# A nanobody against a TFIIB-type zinc ribbon-containing protein

The nanobody covers a strand near the C terminus of this TFIIB-type zinc ribbon-containing protein, along with a neighbouring cysteine-bearing loop. All structures and changes in binding described here come from computer prediction, with nothing measured at the bench.

Target sequence: MGNKKSGDDGELEVCKLVDCPNCGKELMLLPPNYPLYDIQCTGCSFRAQVKTNNSKPKTVVFGAGWQIMDKVLKSGFMVPSLFLNFKWEEKGVEKQEIRFYPFVPKKNLHKYKLSETARRANYWMFRYIGMDTLPYFEVYKK

Starting nanobody: DVQLQESGGGLVQAGGSLRLSCAASGSDGRINNMGWWRQAPGKEREFVARIWFPDRTILADSVKGRFTISIDSAENTLALQMNRLKPEDTAVYYCFAKLGRLYWGQGTQVTVSS

Co-folded model of the target and the binder:
Amino acid sequence: MGNKKSGDDGELEVCKLVDCPNCGKELMLLPPNYPLYDIQCTGCSFRAQVKTNNSKPKTVVFGAGWQIMDKVLKSGFMVPSLFLNFKWEEKGVEKQEIRFYPFVPKKNLHKYKLSETARRANYWMFRYIGMDTLPYFEVYKK
Amino acid sequence: DVQLQESGGGLVQAGGSLRLSCAASGSDGRINNMGWWRQAPGKEREFVARIWFPDRTILADSVKGRFTISIDSAENTLALQMNRLKPEDTAVYYCFAKLGRLYWGQGTQVTVSS
Repeated sequence: MGNKKSGDDGELEVCKLVDCPNCGKELMLLPPNYPLYDIQCTGCSFRAQVKTNNSKPKTVVFGAGWQIMDKVLKSGFMVPSLFLNFKWEEKGVEKQEIRFYPFVPKKNLHKYKLSETARRANYWMFRYIGMDTLPYFEVYKK
Repeated sequence: DVQLQESGGGLVQAGGSLRLSCAASGSDGRINNMGWWRQAPGKEREFVARIWFPDRTILADSVKGRFTISIDSAENTLALQMNRLKPEDTAVYYCFAKLGRLYWGQGTQVTVSS
């Protein structure tokens, strides 16, 4: 199972470890291929994206395809709220930190083109940048 | 790791006011899930108040209208303003924070004399 499967495991993990930041009820997965969002609250309208990194907390995190995000921004919708799920190991001890960003400004999205043309030409991606400068909540610590 | 330090407890006359504080340390970011429980002598621990991001508060029925919970997210400092105190409010007050696990302070004594 590739990186997509690893990301799915991280989404479920956030649902299990973190209560809804809006109402405190349980979070659950959205269907595969659901646009824009990965998880939703079982008790209110909260939805969010999840990104899992096997690293200490970073200020630059890979996102996803730009086309859907571009549509969101052009339609006047807000960038989705974001959970960053960082997992790493120190001296044989597993560590984990989940950060919740209720608001991600457009300026924190960096669009880039895939460097290898083996994929489609003009395929655009984005990454989250400058995440250390944004307010966030530490919602899980291990 | 995450550590909670309560302050502001003490002795007060019935009808008076106290403000409890809880300072959280050991977190790299803001904490959005904090609150207070209390335990009176010979009684089970009882929920008092909880604050939840973004501005949601939940108070026990016994303290609604008298107590106010707030948080300074920049300082990770939780406060409980307790007004119109009654002898029934006498208890050890414990701060908690939830970051997956629950973290508890050591407690601060509030005594309300008749």

Numbering is sequential along each chain, without an antibody scheme. Initially, CDR1 and CDR3 make backbone hydrogen bonds along target Tyr136 to Lys141, while CDR2 meets the loop from Cys20 to Gly24. Each variant alters the nanobody and is compared with the working design, the best so far.

## Asn32 to Asp

Changing Asn32 to Asp is disfavored by the calculation. Asn32 rests against target Phe137, and the variant has no reliable pose. As the two side chains are similar in size, the likely cost is placing a negative charge against a nonpolar ring.

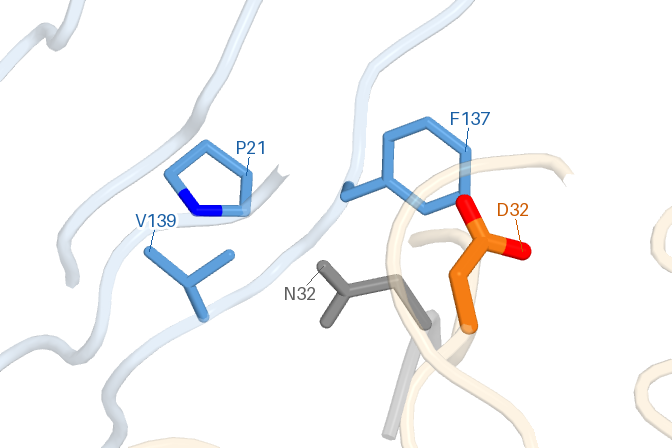
Asn32 to Asp, overlaid on the earlier pose, with the old side chain gray, the new one orange and target Pro21, Phe137 and Val139 blue. The close-ups each come from a single predicted structure, whose polar contacts are dashed; the text follows the consensus of the predictions, so the two can differ.

## Gly29 to Ala, Ile58 to Asp, Leu102 to Glu

Together, Gly29 to Ala, Ile58 to Asp and Leu102 to Glu leave the prediction about level and are not kept. Position 29 trades a backbone hydrogen bond to target Glu138 for packing against Tyr140 and Lys142. The other two positions have no consistent target contact before or after.

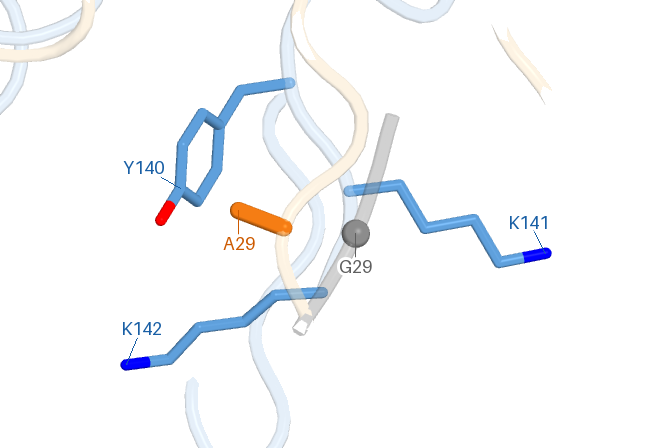
Gly29 to Ala near target Tyr140 and Lys142, with the old binder overlaid on the new pose.

## Phe53 to Met

The calculation is indifferent to Phe53 to Met, so Phe stays. The ring touches target Pro21, Phe100, Pro102 and Phe137, whereas Met touches Pro21, Phe137 and Val139. Binder Asn32 gains a hydrogen bond to the target's Glu138 backbone. This hydrophobic patch seems to accept either side chain.

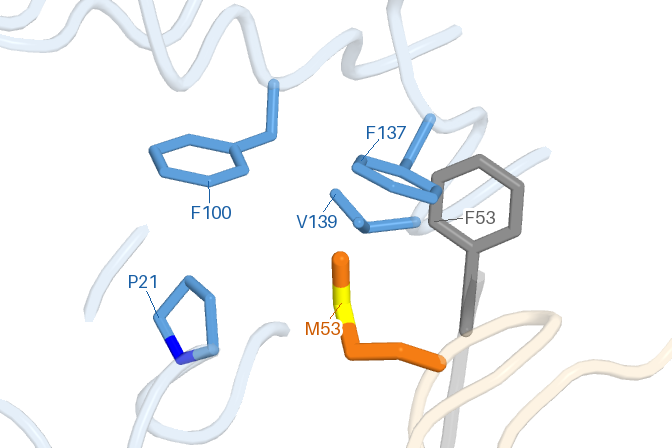
Phe53 to Met among target Pro21, Phe100, Phe137 and Val139, with the old binder overlaid on the new pose.

## Leu99 to Phe

Leu99 to Phe is disfavored. Leu lies against target Glu138 and Tyr140 and pairs its backbone with Lys141, but the variant cannot be placed with confidence. A rigid ring may be too bulky so close to the strand.

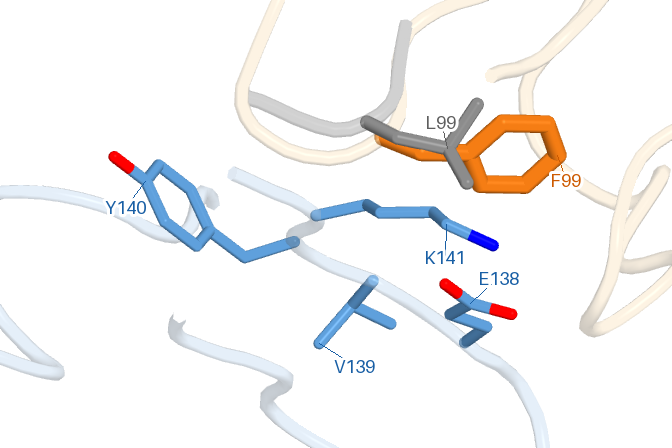
Leu99 to Phe beside target Glu138 through Lys141, overlaid on the earlier pose.

## Arg30 to Met, Trp52 to Phe, Leu99 to Ile

The calculation favors Arg30 to Met, Trp52 to Phe and Leu99 to Ile, and all three enter the working design. Met30 keeps the backbone bonds to target Tyr136 and Glu138 and extends its packing from Phe137 to Pro135 and Tyr136. Ile99 adds contact with target Val139.

Phe52 stays against target Cys23 and Gly24 but loses Trp's contact with Asn22 and hydrogen bond to the Cys20 backbone, while binder Phe53 leaves target Pro21. Better nonpolar packing along the strand may outweigh these losses, though no single substitution can be credited.

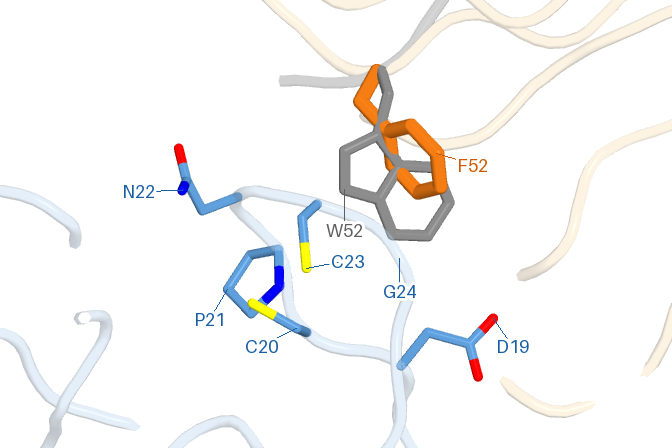
Trp52 to Phe against the target loop from Asp19 to Gly24.

## Asp28 to Ser, Gly29 to Ala, Met30 to Arg

Combining Asp28 to Ser, Gly29 to Ala and Met30 to Arg is disfavored. The pose shifts, and positions 28 and 30 lose their backbone bonds to target Tyr136 and Glu138. Ser28 only grazes target Lys142, Ala29 meets Tyr140 and Lys142, and Arg30 forms a salt bridge with Glu138 while pairing its backbone with the like-charged Lys141. Displacing CDR1 along the strand probably costs more than the new contacts return.

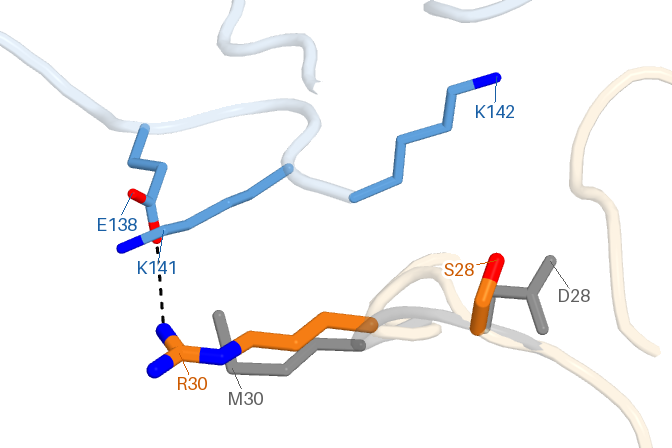
Met30 to Arg and Asp28 to Ser near target Glu138, Lys141 and Lys142, with the old binder overlaid on the new pose.

## Asp28 to Ser

On its own, Asp28 to Ser is favored and is carried forward. Asp sits near two target carboxylates, Glu97 and Glu138. Ser keeps the backbone bonds and adds side-chain hydrogen bonds to both acids and to Tyr136, plausibly replacing repulsion with attraction. Binder Val2 also gains contact with target Lys141. The preceding setback therefore seems to involve Ala29, Arg30 or both.

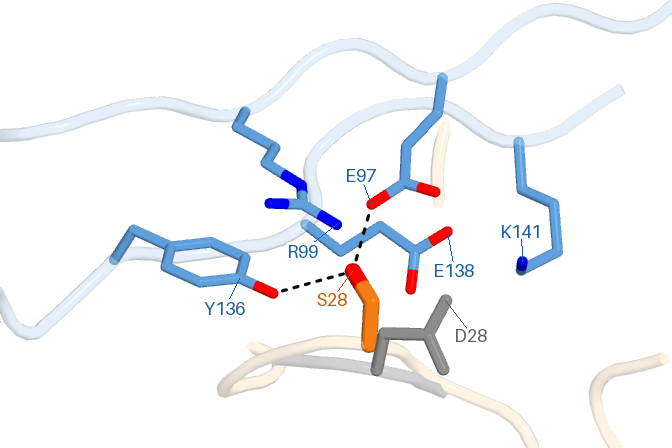
Asp28 to Ser beside target Glu97, Tyr136 and Glu138.

## Phe52 to Leu, Gly100 to Arg, Tyr103 to Leu

The variant with Phe52 to Leu, Gly100 to Arg and Tyr103 to Leu is strongly disfavored. Beforehand, Phe52 touches target Gly24, Gly100 pairs its backbone with Val139, and Tyr103 brushes Lys141. Afterward there is no dependable pose. A long side chain at 100 could obstruct the pairing, but its effect is not isolated.

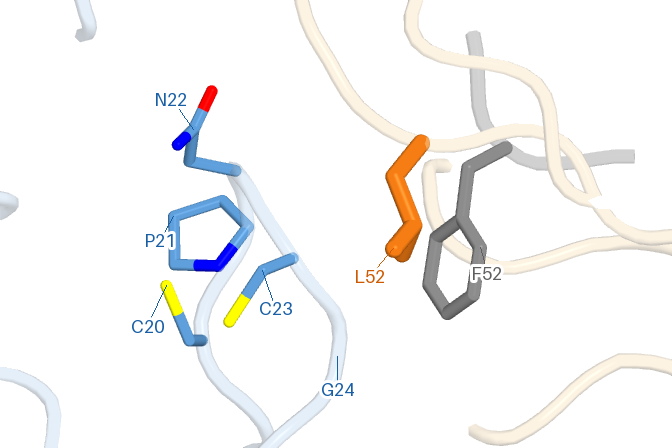
Phe52 to Leu beside target Cys20 through Gly24.

## Ser28 to Asp, Met30 to Arg, Ile99 to Leu

Reverting Ser28 to Asp, Met30 to Arg and Ile99 to Leu is disfavored by the calculation. The backbone bonds survive, but Asp28 again faces target Glu97 and Glu138, position 30 loses packing with Pro135 and Tyr136, and position 99 loses Val139. Side chains appear to matter even with the pairing intact.

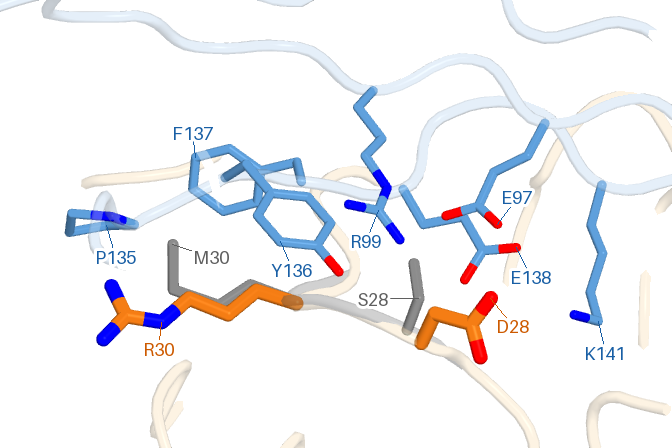
Ser28 to Asp and Met30 to Arg near target Glu97 and Pro135 through Glu138.

## Asn32 to Asp, Phe53 to Leu, Gly100 to Thr

The calculation heavily disfavors Asn32 to Asp, Phe53 to Leu and Gly100 to Thr. Asn32 and Phe53 both contact target Phe137, and Gly100 bonds to Val139, but their replacements yield no trustworthy pose. Asp32 is unfavorable alone in the starting design, and branched Thr100 may add crowding.

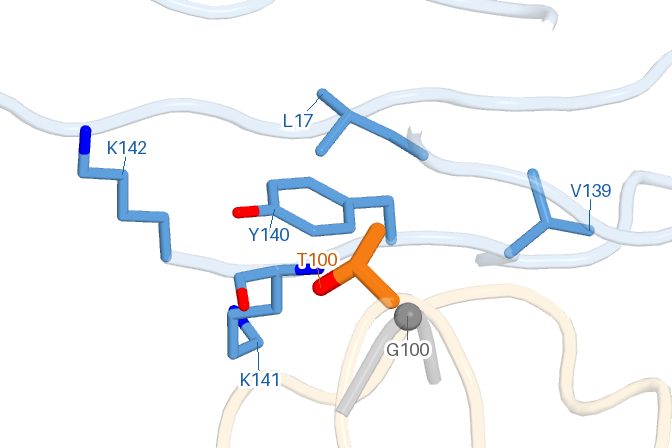
Gly100 to Thr near target Leu17 and Val139 through Lys142, overlaid on the earlier pose.

## Ser28 to Thr, Ile31 to Leu, Asn32 to Pro

Ser28 to Thr, Ile31 to Leu and Asn32 to Pro are disfavored as a set. Thr28 lacks Ser's side-chain bond to target Tyr136, position 31 remains marginal, and Pro32 spreads its contact from Phe137 to Glu138 and Val139. Elsewhere, binder Phe53 gains packing, but losses include the salt bridge from binder Lys98 to target Asp19. The extra packing apparently fails to replace these polar contacts.

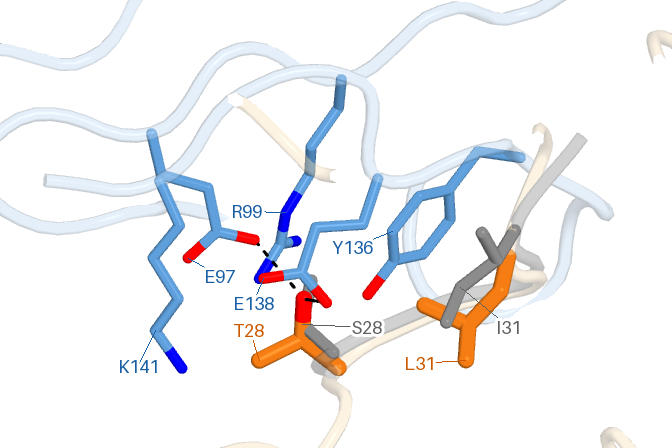
Ser28 to Thr and Ile31 to Leu, with target Glu97, Tyr136 and Glu138.

## Ser28 to Ile, Arg56 to Leu, Ile99 to Lys

Changing Ser28 to Ile, Arg56 to Leu and Ile99 to Lys is strongly disfavored. No reliable pose emerges. The variant removes the hydroxyl that bonds to the target's acids and the Arg that meets target Asn22 and Cys23, and it puts a charge where Ile lies against Val139 and Tyr140. Any of these could contribute.

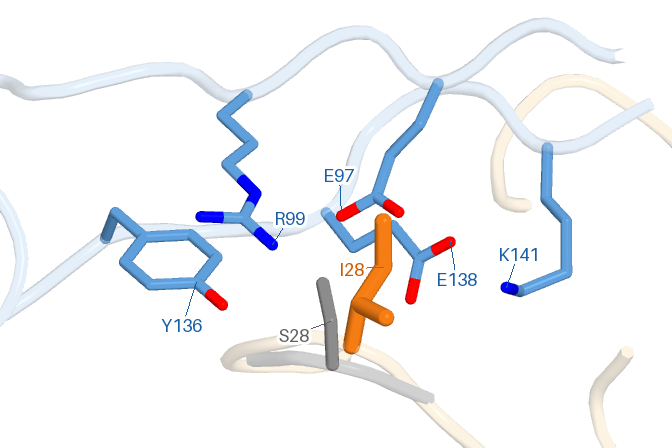
Ser28 to Ile near target Glu97, Tyr136 and Glu138, overlaid on the earlier pose.

## Arg56 to Lys, Gly100 to His, Tyr103 to Phe

Arg56 to Lys, Gly100 to His and Tyr103 to Phe are disfavored by a wide margin. His100 leans on target Tyr140, and the backbone bond to Val139 disappears. Lys56 touches target Asn22 but loses Arg's hydrogen bond there and its contact with Cys23. Phe103 makes no lasting contact. The lost hydrogen bonds are a plausible cause.

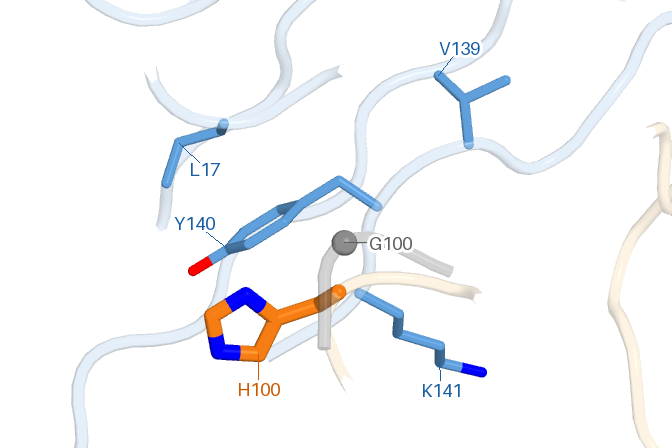
Gly100 to His beside target Leu17, Val139, Tyr140 and Lys141.

## Tyr103 to Phe

Alone, Tyr103 to Phe makes little difference to the calculation and is not adopted. Its glancing contact with target Lys141 vanishes, so the hydroxyl looks dispensable. This points to Lys56, His100 or both in the previous variant.

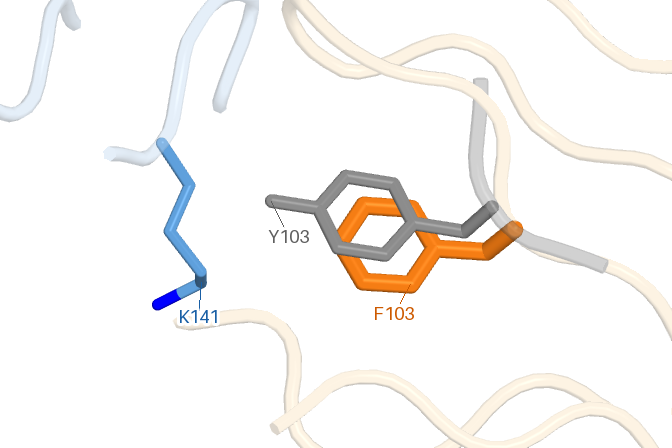
Tyr103 to Phe near target Lys141.

## Met30 to Ile, Gly100 to Ile, Tyr103 to Gln

The calculation strongly disfavors Met30 to Ile, Gly100 to Ile and Tyr103 to Gln. Met30 and Gly100 both pair with the target backbone, and the variant's placement is uncertain. Ile branches close to its own backbone and might disturb either pairing.

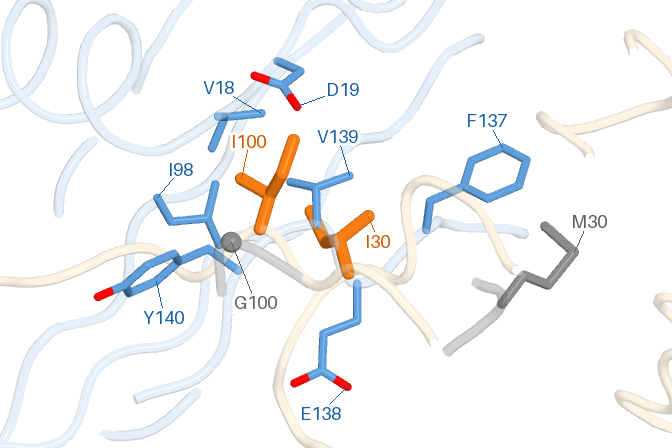
Met30 to Ile and Gly100 to Ile along target Phe137 through Tyr140, overlaid on the earlier pose.

## Phe53 to Met, Pro54 to Leu, Ile58 to Met

Phe53 to Met, Pro54 to Leu and Ile58 to Met are favored together and join the working design. Phe53 by now packs only against target Phe137, whereas Met also reaches Pro21, Phe100 and Pro102. Leu54 makes a new contact with target Phe137, and position 58 still has no steady partner.

Binder Asn32 gains a hydrogen bond to the target's Pro21 backbone and Phe52 reaches Asn22, although Arg56 leaves Cys23. Fuller coverage of the hydrophobic patch may explain the gain. Met53 alone is neutral in the starting design, so the credit stays with the combination.

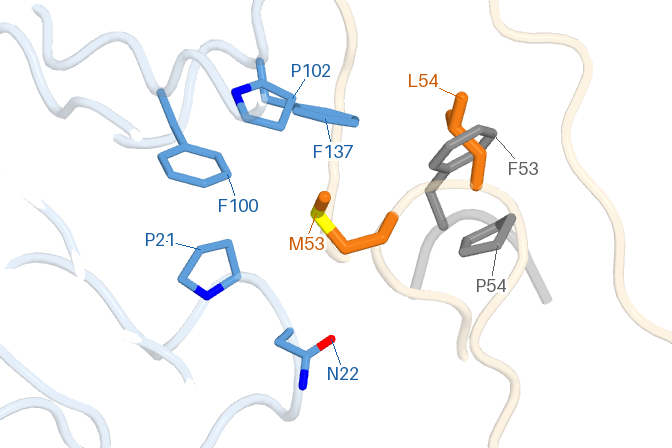
Phe53 to Met and Pro54 to Leu among target Pro21, Phe100, Pro102 and Phe137.

## The resulting design and what the target wants

The best design carries Asp28 to Ser, Arg30 to Met, Trp52 to Phe, Phe53 to Met, Pro54 to Leu, Ile58 to Met and Leu99 to Ile. The calculation strongly favors it over the start and models its interface with confidence.

Final nanobody: DVQLQESGGGLVQAGGSLRLSCAASGSSGMINNMGWWRQAPGKEREFVARIFMLDRTMLADSVKGRFTISIDSAENTLALQMNRLKPEDTAVYYCFAKIGRLYWGQGTQVTVSS

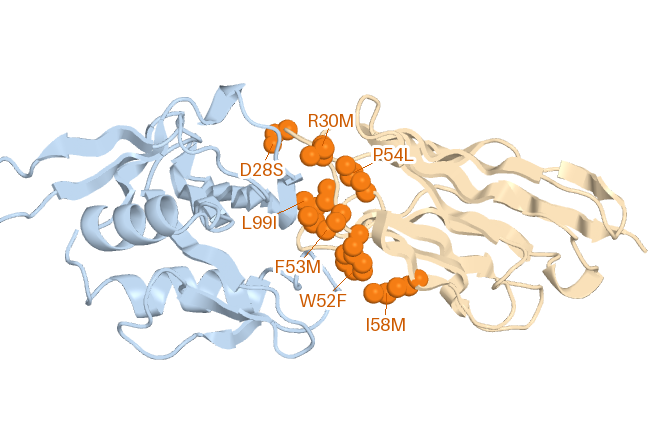
The final complex, with the target pale blue, the binder pale orange and side chains that differ from the start as orange spheres.

The predictions favor a binder that holds target Tyr136 to Lys141 through backbone hydrogen bonds, here from positions 26, 28, 30 and 100. Around these bonds they prefer a small hydroxyl side chain at 28, facing target Glu97 and Glu138, and nonpolar Met30 and Ile99 along the same stretch. Neutral Asn32 and hydrophobic residues at 53 and 54 cover the patch around target Phe137. Binder Phe52 and Arg56 meet the cysteine-bearing loop, and Lys98 pairs with target Asp19.

The predictions argue against an acid at 28 or 32, Phe at 99, and combinations that slide CDR1 along the strand. They also favor keeping Gly100: every variant that replaces it is strongly disfavored, although each carries other substitutions too.